Designing a minibinder against a SUF system NifU family Fe-S cluster assembly protein

The target is a SUF system NifU family Fe-S cluster assembly protein, or possibly one domain of it: MTLQSGPAFDGLYGQMIMDHYRTPRNRDPLPDPTLKAYELNPFCGDLIDLQLQLDERGAVHLVYANSEGCSIIQASSSMMSEAVKGKNAAEIADLSGRFRAFLRDRAGEGAGEDSTLGDLNALGVVRQYPVRIKCALLPWTALEEAIKPR

The starting binder is: NIIEFLLKIAIKMDKELDELAREYEELERKGSKKNRKRMRELAKEMRKIHKILTFVEKILFEEIAKEQ

A model of the two together, with the target as the first chain:
Amino acid sequence: MTLQSGPAFDGLYGQMIMDHYRTPRNRDPLPDPTLKAYELNPFCGDLIDLQLQLDERGAVHLVYANSEGCSIIQASSSMMSEAVKGKNAAEIADLSGRFRAFLRDRAGEGAGEDSTLGDLNALGVVRQYPVRIKCALLPWTALEEAIKPR
Amino acid sequence: NIIEFLLKIAIKMDKELDELAREYEELERKGSKKNRKRMRELAKEMRKIHKILTFVEKILFEEIAKEQ
């Protein structure tokens, strides 16, 4: 049985966000990660521990993404961990930039969906809750840090 | 019901965080040293509200799960 409620329930706590919160993807630590990052927002206490294993072509093969904090960082971490599979560093940088731009676009609710973002489109609702944008972006900051050249 | 109550609390807390964040950003944009104390007070308050909101969300999702 699916609960139905007013705009708040269809928005911030919609089915896609709740799914990723309740059943977070890629929560098993990697035995031999190629890349790692850890990010903490000292302002609110949100954090993420990220590990990536790259294949021989430099594409992401396995991901570990473990976050603590509000529902938005947990859903965003889970969504990010799926979205980066099969991508190399350049593709990840492109994806991350498109997601950041998607969240910056405050003008067009609903009209601003980007079909290339998949599940990440569900996070567009945080534009209505500007403080949550930082929660949504922390996993992506960790990702960008992990893929930086030395 | 309890789910609707928790949703209203979470929405209200998000709105309060947004108001505090706007004041913080305004003071940061001005850049005056005299605003540092107020900015620290705002940051502490926002951190407290964020922690409570995280707990409210945990309870909310537990209640939603009971309805399934």
């Amino acid at each position: 049985m699916t609960l139905q409620s007013g705009p708040a329930f269809d928005g911030l706590y919609g089915q896609m966000i709740m799914d990723h919160y309740r059943t977070p993807r890629n929560r098993d630590p990697l035995p031999d990660p190629t890349l790692k990052a850890y990010e903490l927002n000292p302002f609110c206490g949100d954090l993420i521990d990220l590990q990536l294993q790259l294949d021989e072509r430099g594409a992401v093969h396995l991901v570990y993404a473990n976050s603590e904090g509000c529902s938005i960082i947990q859903a965003s971490s889970s969504m990010m961990s799926e979205a980066v599979k099969g991508k190399n560093a350049a593709e990840i940088a492109d994806l991350s930039g498109r997601f950041r731009a998607f969240l910056r676009d405050r003008a067009g609710e609903g009209a601003g969906e980007d079909s290339t973002l998949g599940d990440l489109n569900a996070l567009g609702v945080v534009r209505q809750y500007p403080v949550r944008i930082k929660c949504a972006l922390l996993p992506w900051t960790a990702l960008e840090e992990a893929i930086k050249p030395r | 019901n309890i789910i609707e109550f928790l949703l209203k609390i979470a929405i209200k807390m998000d709105k309060e965080l947004d108001e505090l964040a706007r004041e913080y950003e305004e003071l940061e944009r001005k850049g005056s040293k005299k605003n540092r104390k107020r900015m620290r007070e705002l940051a502490k308050e926002m951190r407290k509200i964020h922690k409570i909101l995280t707990f409210v969300e945990k309870i909310l999702f537990e209640e939603i799960a009971k309805e399934q």

All structures and outcomes here are computed predictions, not measurements.

The first trial makes Arg47Trp/Ala65Val in the binder's second helix. Arg47 lies against target Phe43 and Cys44 and hydrogen bonds to that loop's backbone, while Ala65 grazes target Arg22. Predicted affinity is about the same, so the starting design remains the incumbent. Trp47 covers target Pro42 through Gly45 and Val65 meets Arg22, but lost hydrogen bonds may cancel the extra packing.

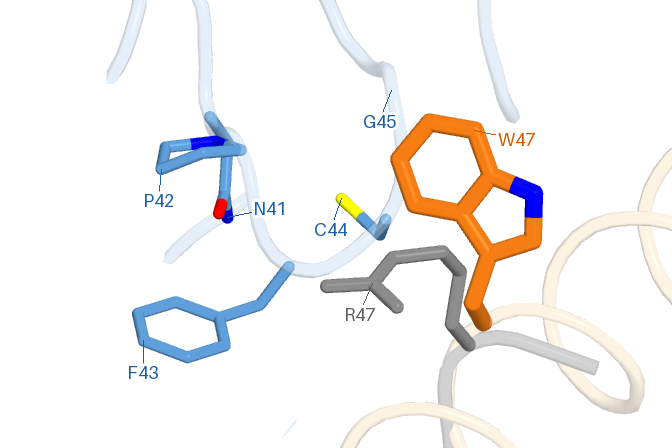
Arg47Trp beside target Pro42 to Gly45, with the old side chain gray, the new one orange and target residues blue. In every panel, a dashed line is a polar contact in that particular model; some don't hold up in repeat predictions, and the text doesn't count them.

Thr54Ser/Ile64Leu changes the same helix, where Thr54 touches target Cys70 and Ile64 touches target Leu3, Phe9 and Met18. The model finds binding about equally likely, and neither mutation is kept. Ser54 trades packing for a hydrogen bond to the Cys70 backbone, and Leu64 retains only Met18.

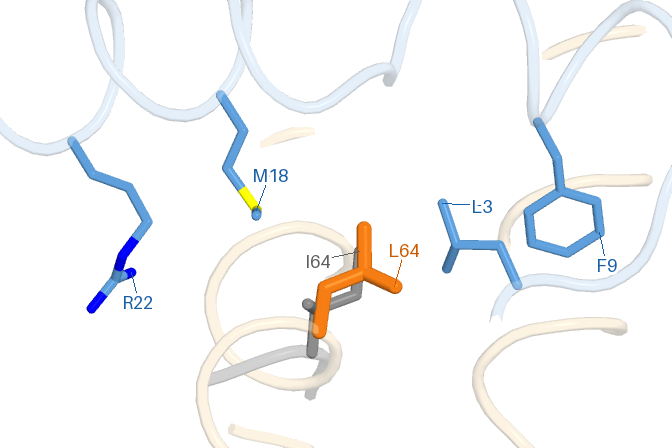
Ile64Leu with target Leu3, Phe9 and Met18.

Next comes Leu53Phe/Glu57Asp, also in the second helix. Leu53 rests on target Arg132. Glu57 forms a salt bridge with that arginine, and both packs against and hydrogen bonds to target Tyr13 and Ser71. Predicted affinity is far lower. The shorter Asp57 keeps the polar bonds but loses the packing, and the binder's Asp14 loses its own salt bridge to Arg132. Phe53 still touches the arginine and may crowd it.

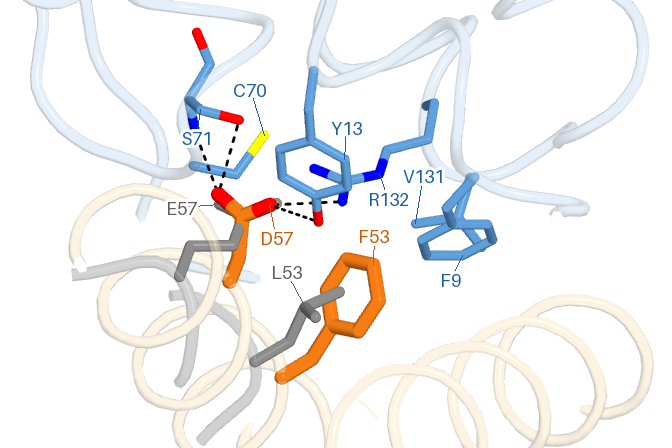
Glu57Asp and Leu53Phe near target Tyr13, Ser71 and Arg132.

Ala21Leu/Thr54Ile alters both helices. Ala21, in the first, hardly reaches target Val131, and Thr54 sits on target Cys70. This design is more likely to bind, by the model, and becomes the incumbent. Leu21 reaches target Pro130, Val131 and Lys134, Ile54 adds target Gly69, and the binder's Asp18 gains a hydrogen bond to the Val131 backbone. Larger hydrophobic side chains probably fill spare room, though either could be responsible.

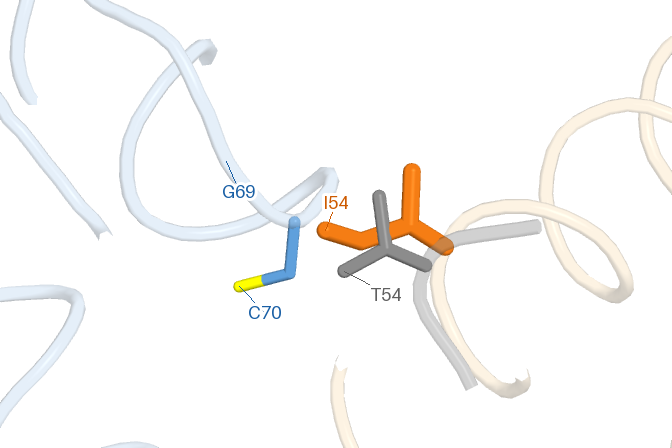
Thr54Ile against target Gly69 and Cys70.

Leu53Phe/Glu57Arg/Gln68Lys replaces the two second-helix residues at target Arg132, plus the terminal glutamine that hydrogen bonds to target Arg22. Binding is much less likely, by the model, which cannot place the binder with confidence. Putting positive charges where both arginines had partners is a plausible cause.

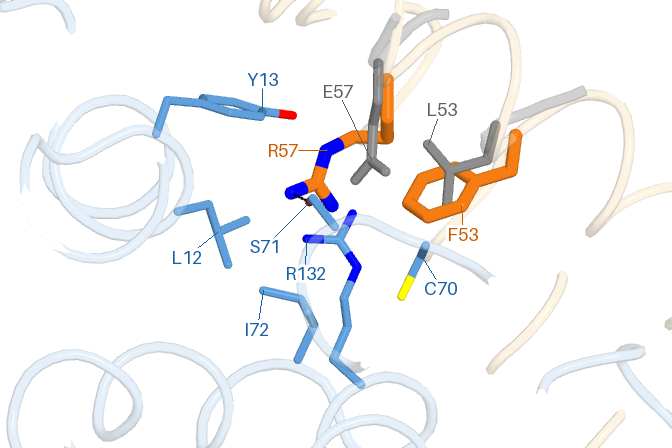
Glu57Arg and Leu53Phe with target Tyr13, Ser71 and Arg132.

Leu53Phe/Glu57Asp returns on the newer incumbent, where the original pair still meets target Arg132. Predicted affinity again drops sharply. Phe53 now also touches target Cys70, while Asp57 once more keeps its polar bonds without the packing. Preserving the negative charge is apparently not enough in this pairing.

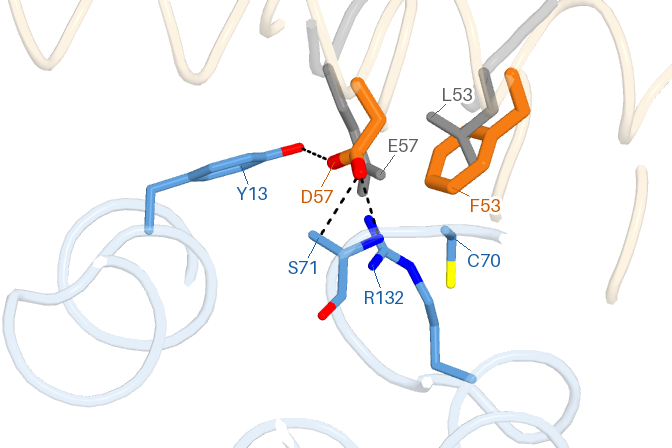
Glu57Asp and Leu53Phe among target Tyr13, Cys70, Ser71 and Arg132.

In Met46Ile/Glu57Lys, the second helix exchanges a methionine that skims target Phe43 and the glutamate linking target Tyr13, Ser71 and Arg132. The result is far less likely to bind, by the model, and no reliable complex emerges. Leu53 is intact this time, which casts suspicion on lysine's charge beside Arg132.

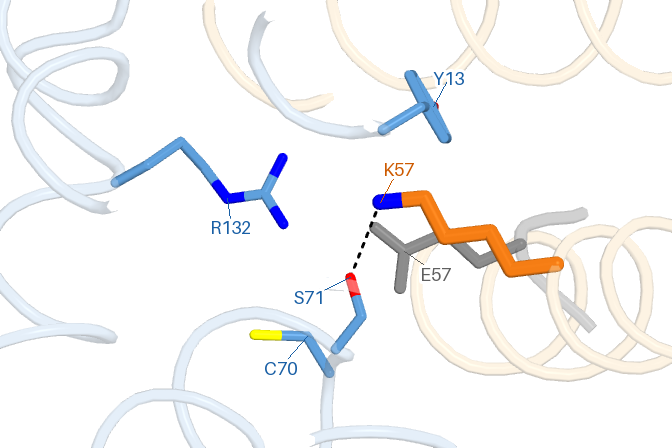
Glu57Lys facing target Tyr13, Ser71 and Arg132.

Glu25Asp/Ile64Lys changes a first-helix glutamate paired with target Lys134 and the isoleucine on target Phe9 and Met18. Predicted affinity is lower, and the incumbent stays. Asp25 seems too short to hold the salt bridge, and Lys64 keeps only Met18, bringing a charge to a largely nonpolar patch.

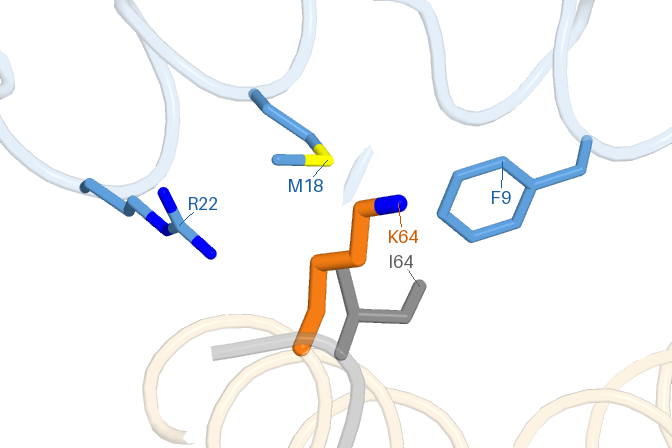
Ile64Lys near target Phe9, Met18 and Arg22.

The next trial is Asp18Glu/His50Tyr/Glu57Met. In the first helix, Asp18 contacts target Tyr129, Pro130 and the Val131 backbone. In the second, His50 lies against target Cys44 and Cys70 and hydrogen bonds to target Asp46, while Glu57 holds target Tyr13, Ser71 and Arg132. The model makes binding far less likely and settles on no trustworthy arrangement. With several polar contacts at stake, no single mutation can be blamed.

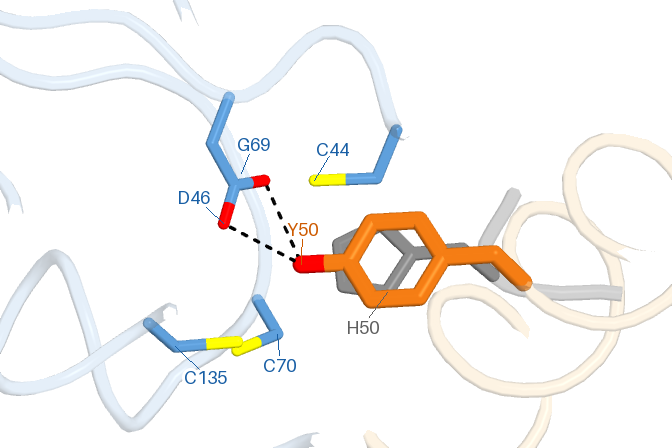
His50Tyr with target Cys44, Asp46 and Cys70.

Leu17Phe/Tyr24His/Glu25Gln alters first-helix residues that meet target Val131, Phe43 and Lys134, respectively. Predicted affinity is essentially unchanged, and nothing carries forward. Phe17 extends to target Phe43 and Cys44, and His24 stays on Phe43. That added packing may offset the salt bridge Gln25 gives up and the packing lost at binder Asp18.

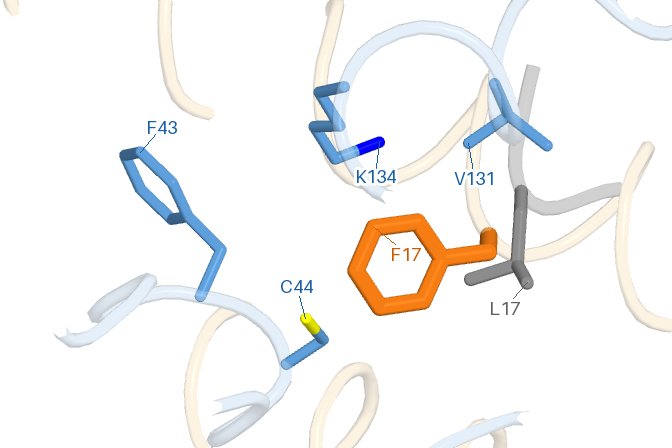
Leu17Phe beside target Phe43, Cys44 and Val131.

Ala43Ile/Arg47Trp changes second-helix residues facing the target's Phe43 loop. Ala43 only brushes that ring, while Arg47 touches it and Cys44 and bonds to the Pro42 backbone. Predicted affinity is higher, and both mutations join the incumbent. Ile43 packs against Phe43, and Trp47 lies on target Cys44 and Gly45 with the backbone bond preserved. Since Trp47 brought no net gain earlier, the benefit may depend on Ile43 or the changed background.

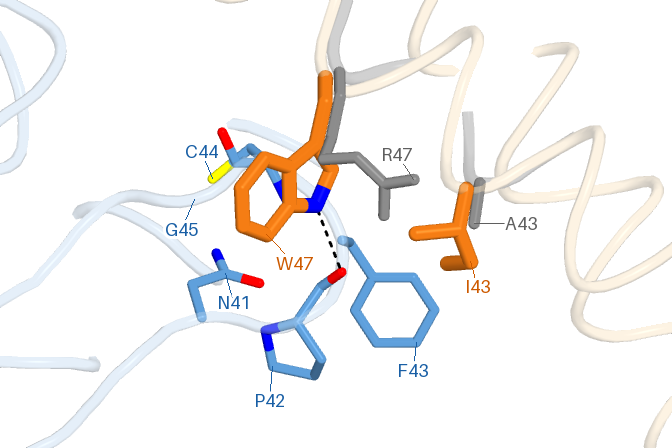
Arg47Trp and Ala43Ile along target Pro42 to Gly45.

In Phe5Glu/Tyr24Trp/Ile64Met, first-helix Phe5 has no lasting target contact, Tyr24 rests on target Phe43, and Ile64 touches target Phe9 and Met18. Binding is about as likely as before, by the model, so the incumbent stands. Glu5 stays off the interface, Trp24 keeps Phe43, and Met64 holds only Phe9. These look like tolerant positions.

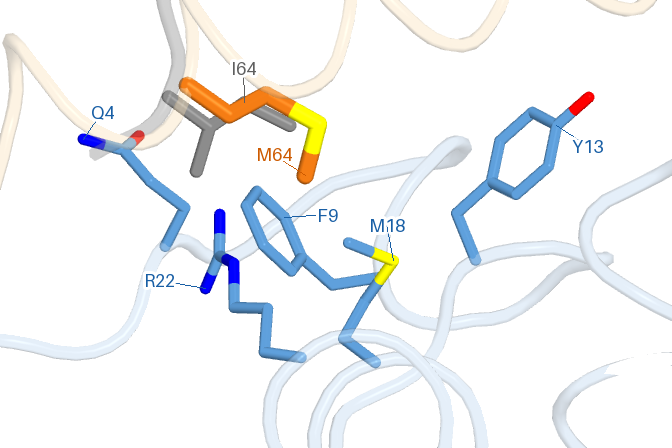
Ile64Met near target Phe9 and Met18.

Asn1Val/Asp14Glu changes the binder's first residue, which makes no stable contact, and the first-helix aspartate that touches target Tyr129 and forms a salt bridge with target Arg132. Predicted affinity is much lower. Val1 remains free and Glu14 keeps the same partners, but binder Asp18 lets go of target Tyr129, Pro130 and Val131. The extra methylene may push this helix out of position.

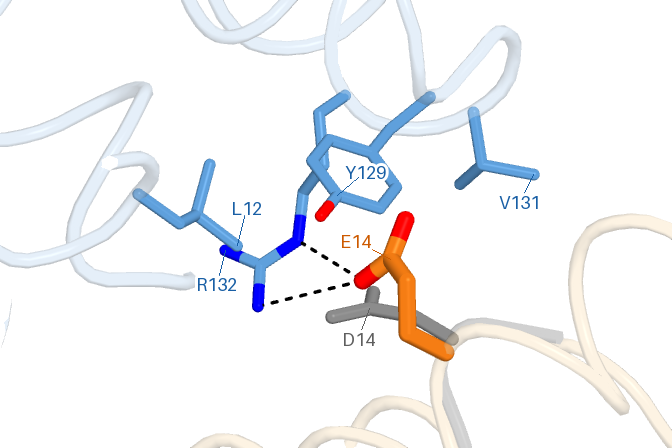
Asp14Glu with target Tyr129, Val131 and Arg132.

Ile11Phe/Leu17Ser/Tyr24Trp runs along the first helix, where Ile11 just reaches target Tyr129, Leu17 lies on target Val131, and Tyr24 on target Phe43. The design is more likely to bind, by the model, and takes over as incumbent. Phe11 packs against Tyr129, Ser17 largely withdraws from Val131, and Trp24 stays on Phe43. The new aromatic pairing is a reasonable explanation, though it is never tested alone.

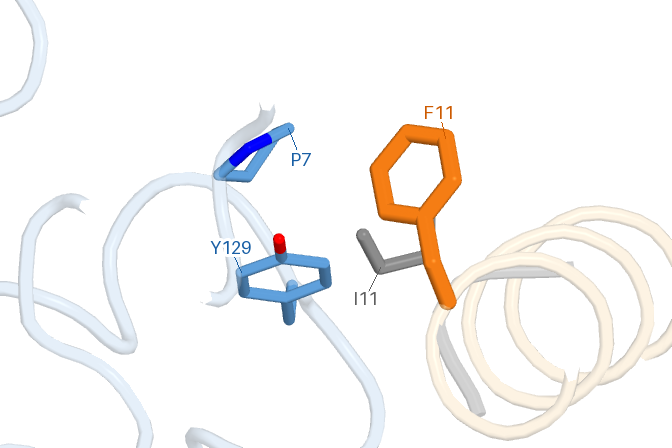
Ile11Phe next to target Tyr129.

Leu53Phe/Phe61Ile edits the second helix. Leu53 touches target Arg132, and Phe61 nestles among target Tyr13, Met18, Tyr21 and Ser71, with a backbone hydrogen bond to target Arg22. Predicted affinity falls steeply. Ile61 loses Ser71, Phe53 adds target Cys70, and the unmutated Glu57 loses its salt bridge to Arg132. Bulk at 53 may again disturb the arginine's surroundings, although the lost ring at 61 could also matter.

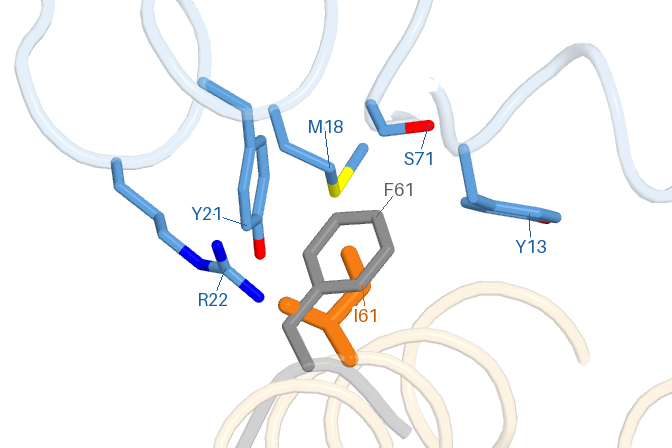
Phe61Ile among target Tyr13, Met18, Tyr21 and Ser71.

Trp47Arg/Glu57Ala/Ile64Glu spans the same helix, replacing the tryptophan on target Pro42 through Gly45, the glutamate at target Tyr13, Ser71 and Arg132, and the isoleucine on target Met18. By the model, binding is much less likely. Arg47 covers less of the loop, and Ala57 cannot make glutamate's polar bonds. Glu64 gains a salt bridge to target Arg22 and a hydrogen bond to target Gln15, evidently too little to compensate.

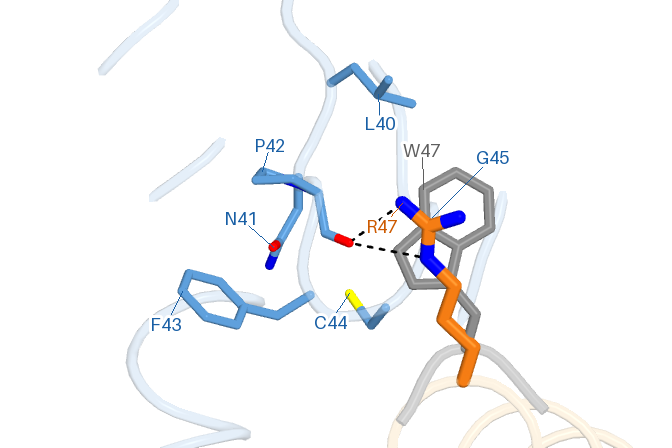
Trp47Arg over target Pro42 to Gly45.

Asn1Gly/Lys58Ala trims the unengaged first residue and a second-helix lysine that skirts target Tyr21. Predicted affinity holds about level, and the incumbent is retained. The contacts are unchanged, suggesting that neither side chain contributes much.

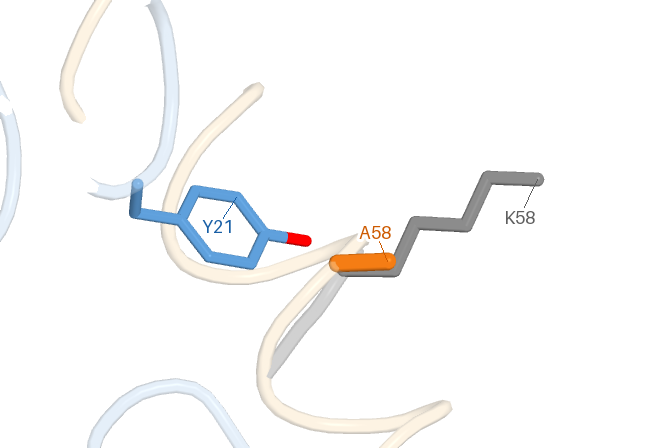
Lys58Ala beside target Tyr21.

Met46Phe/Glu57Thr changes the methionine now resting on target Phe43 and the glutamate bonded to target Tyr13, Ser71 and Arg132. This design is far less likely to bind, by the model. Phe46 spreads onto target Cys44 and Val131, but Thr57 only packs against Tyr13, and binder Trp47 loses its hydrogen bond. Added hydrophobic contact seems unable to replace the polar network.

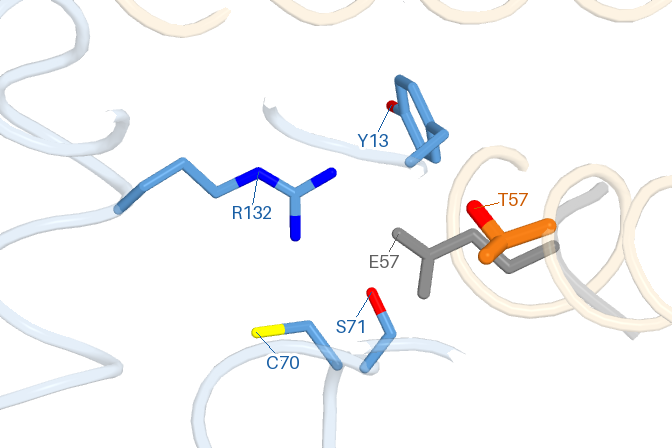
Glu57Thr with target Tyr13, Ser71 and Arg132.

In Ala10Lys/Asp14Thr/Met46Gln, first-helix Ala10 grazes target Tyr13, Asp14 meets target Tyr129 and Arg132, and Met46 touches target Phe43. Predicted affinity is far lower. Lys10 hydrogen bonds to Tyr13 but brings a positive charge close to Arg132, just as Thr14 gives up the salt bridge. Gln46 adds target Cys44. The less favorable charge around the arginine is the likeliest cause.

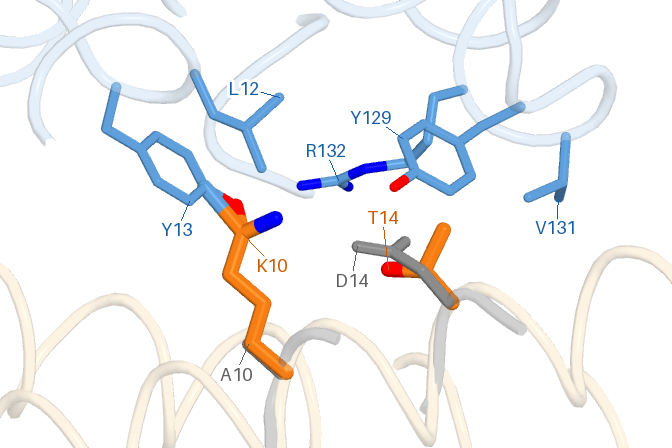
Asp14Thr and Ala10Lys near target Tyr13, Tyr129 and Arg132.

The best design overall carries Ile11Phe/Leu17Ser/Ala21Leu/Tyr24Trp/Ala43Ile/Arg47Trp/Thr54Ile. Its predicted affinity is far higher than the starting binder's, and its interface is modelled with confidence. Its sequence is: NIIEFLLKIAFKMDKESDELLREWEELERKGSKKNRKRMRELIKEMWKIHKILIFVEKILFEEIAKEQ

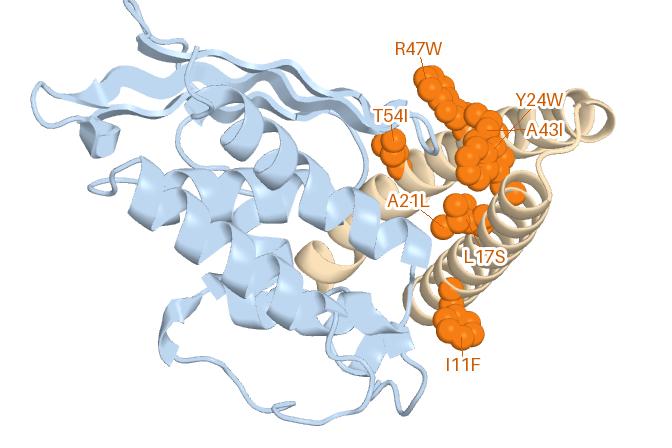
The final complex, with the target pale blue, the binder pale orange and side chains that differ from the start as orange spheres.

For this target, the predictions favor a closely fitted acidic center. Binder Asp14 and Glu57 both pair with target Arg132, and Glu57 also bonds to target Tyr13 and Ser71. Every design that changes either has much lower predicted affinity, even when the charge is preserved, although other mutations always come along. Binder Asp18 and His50 supply further hydrogen bonds, to the target's Val131 backbone and Asp46.

Around that center, the predictions favor substantial hydrophobic side chains. Binder Trp24, Ile43, Met46 and Trp47 cover the target's Phe43 loop, Leu21 reaches target Pro130 and Val131, Phe11 meets target Tyr129, and Ile54 lies on target Gly69 and Cys70. Binder Phe61 sits among target Tyr13, Met18 and Tyr21, and position 64 appears to suit any of isoleucine, leucine or methionine. The models argue against positive charge near target Arg132, phenylalanine in place of binder Leu53, and any change in side-chain length at binder positions 14 and 57.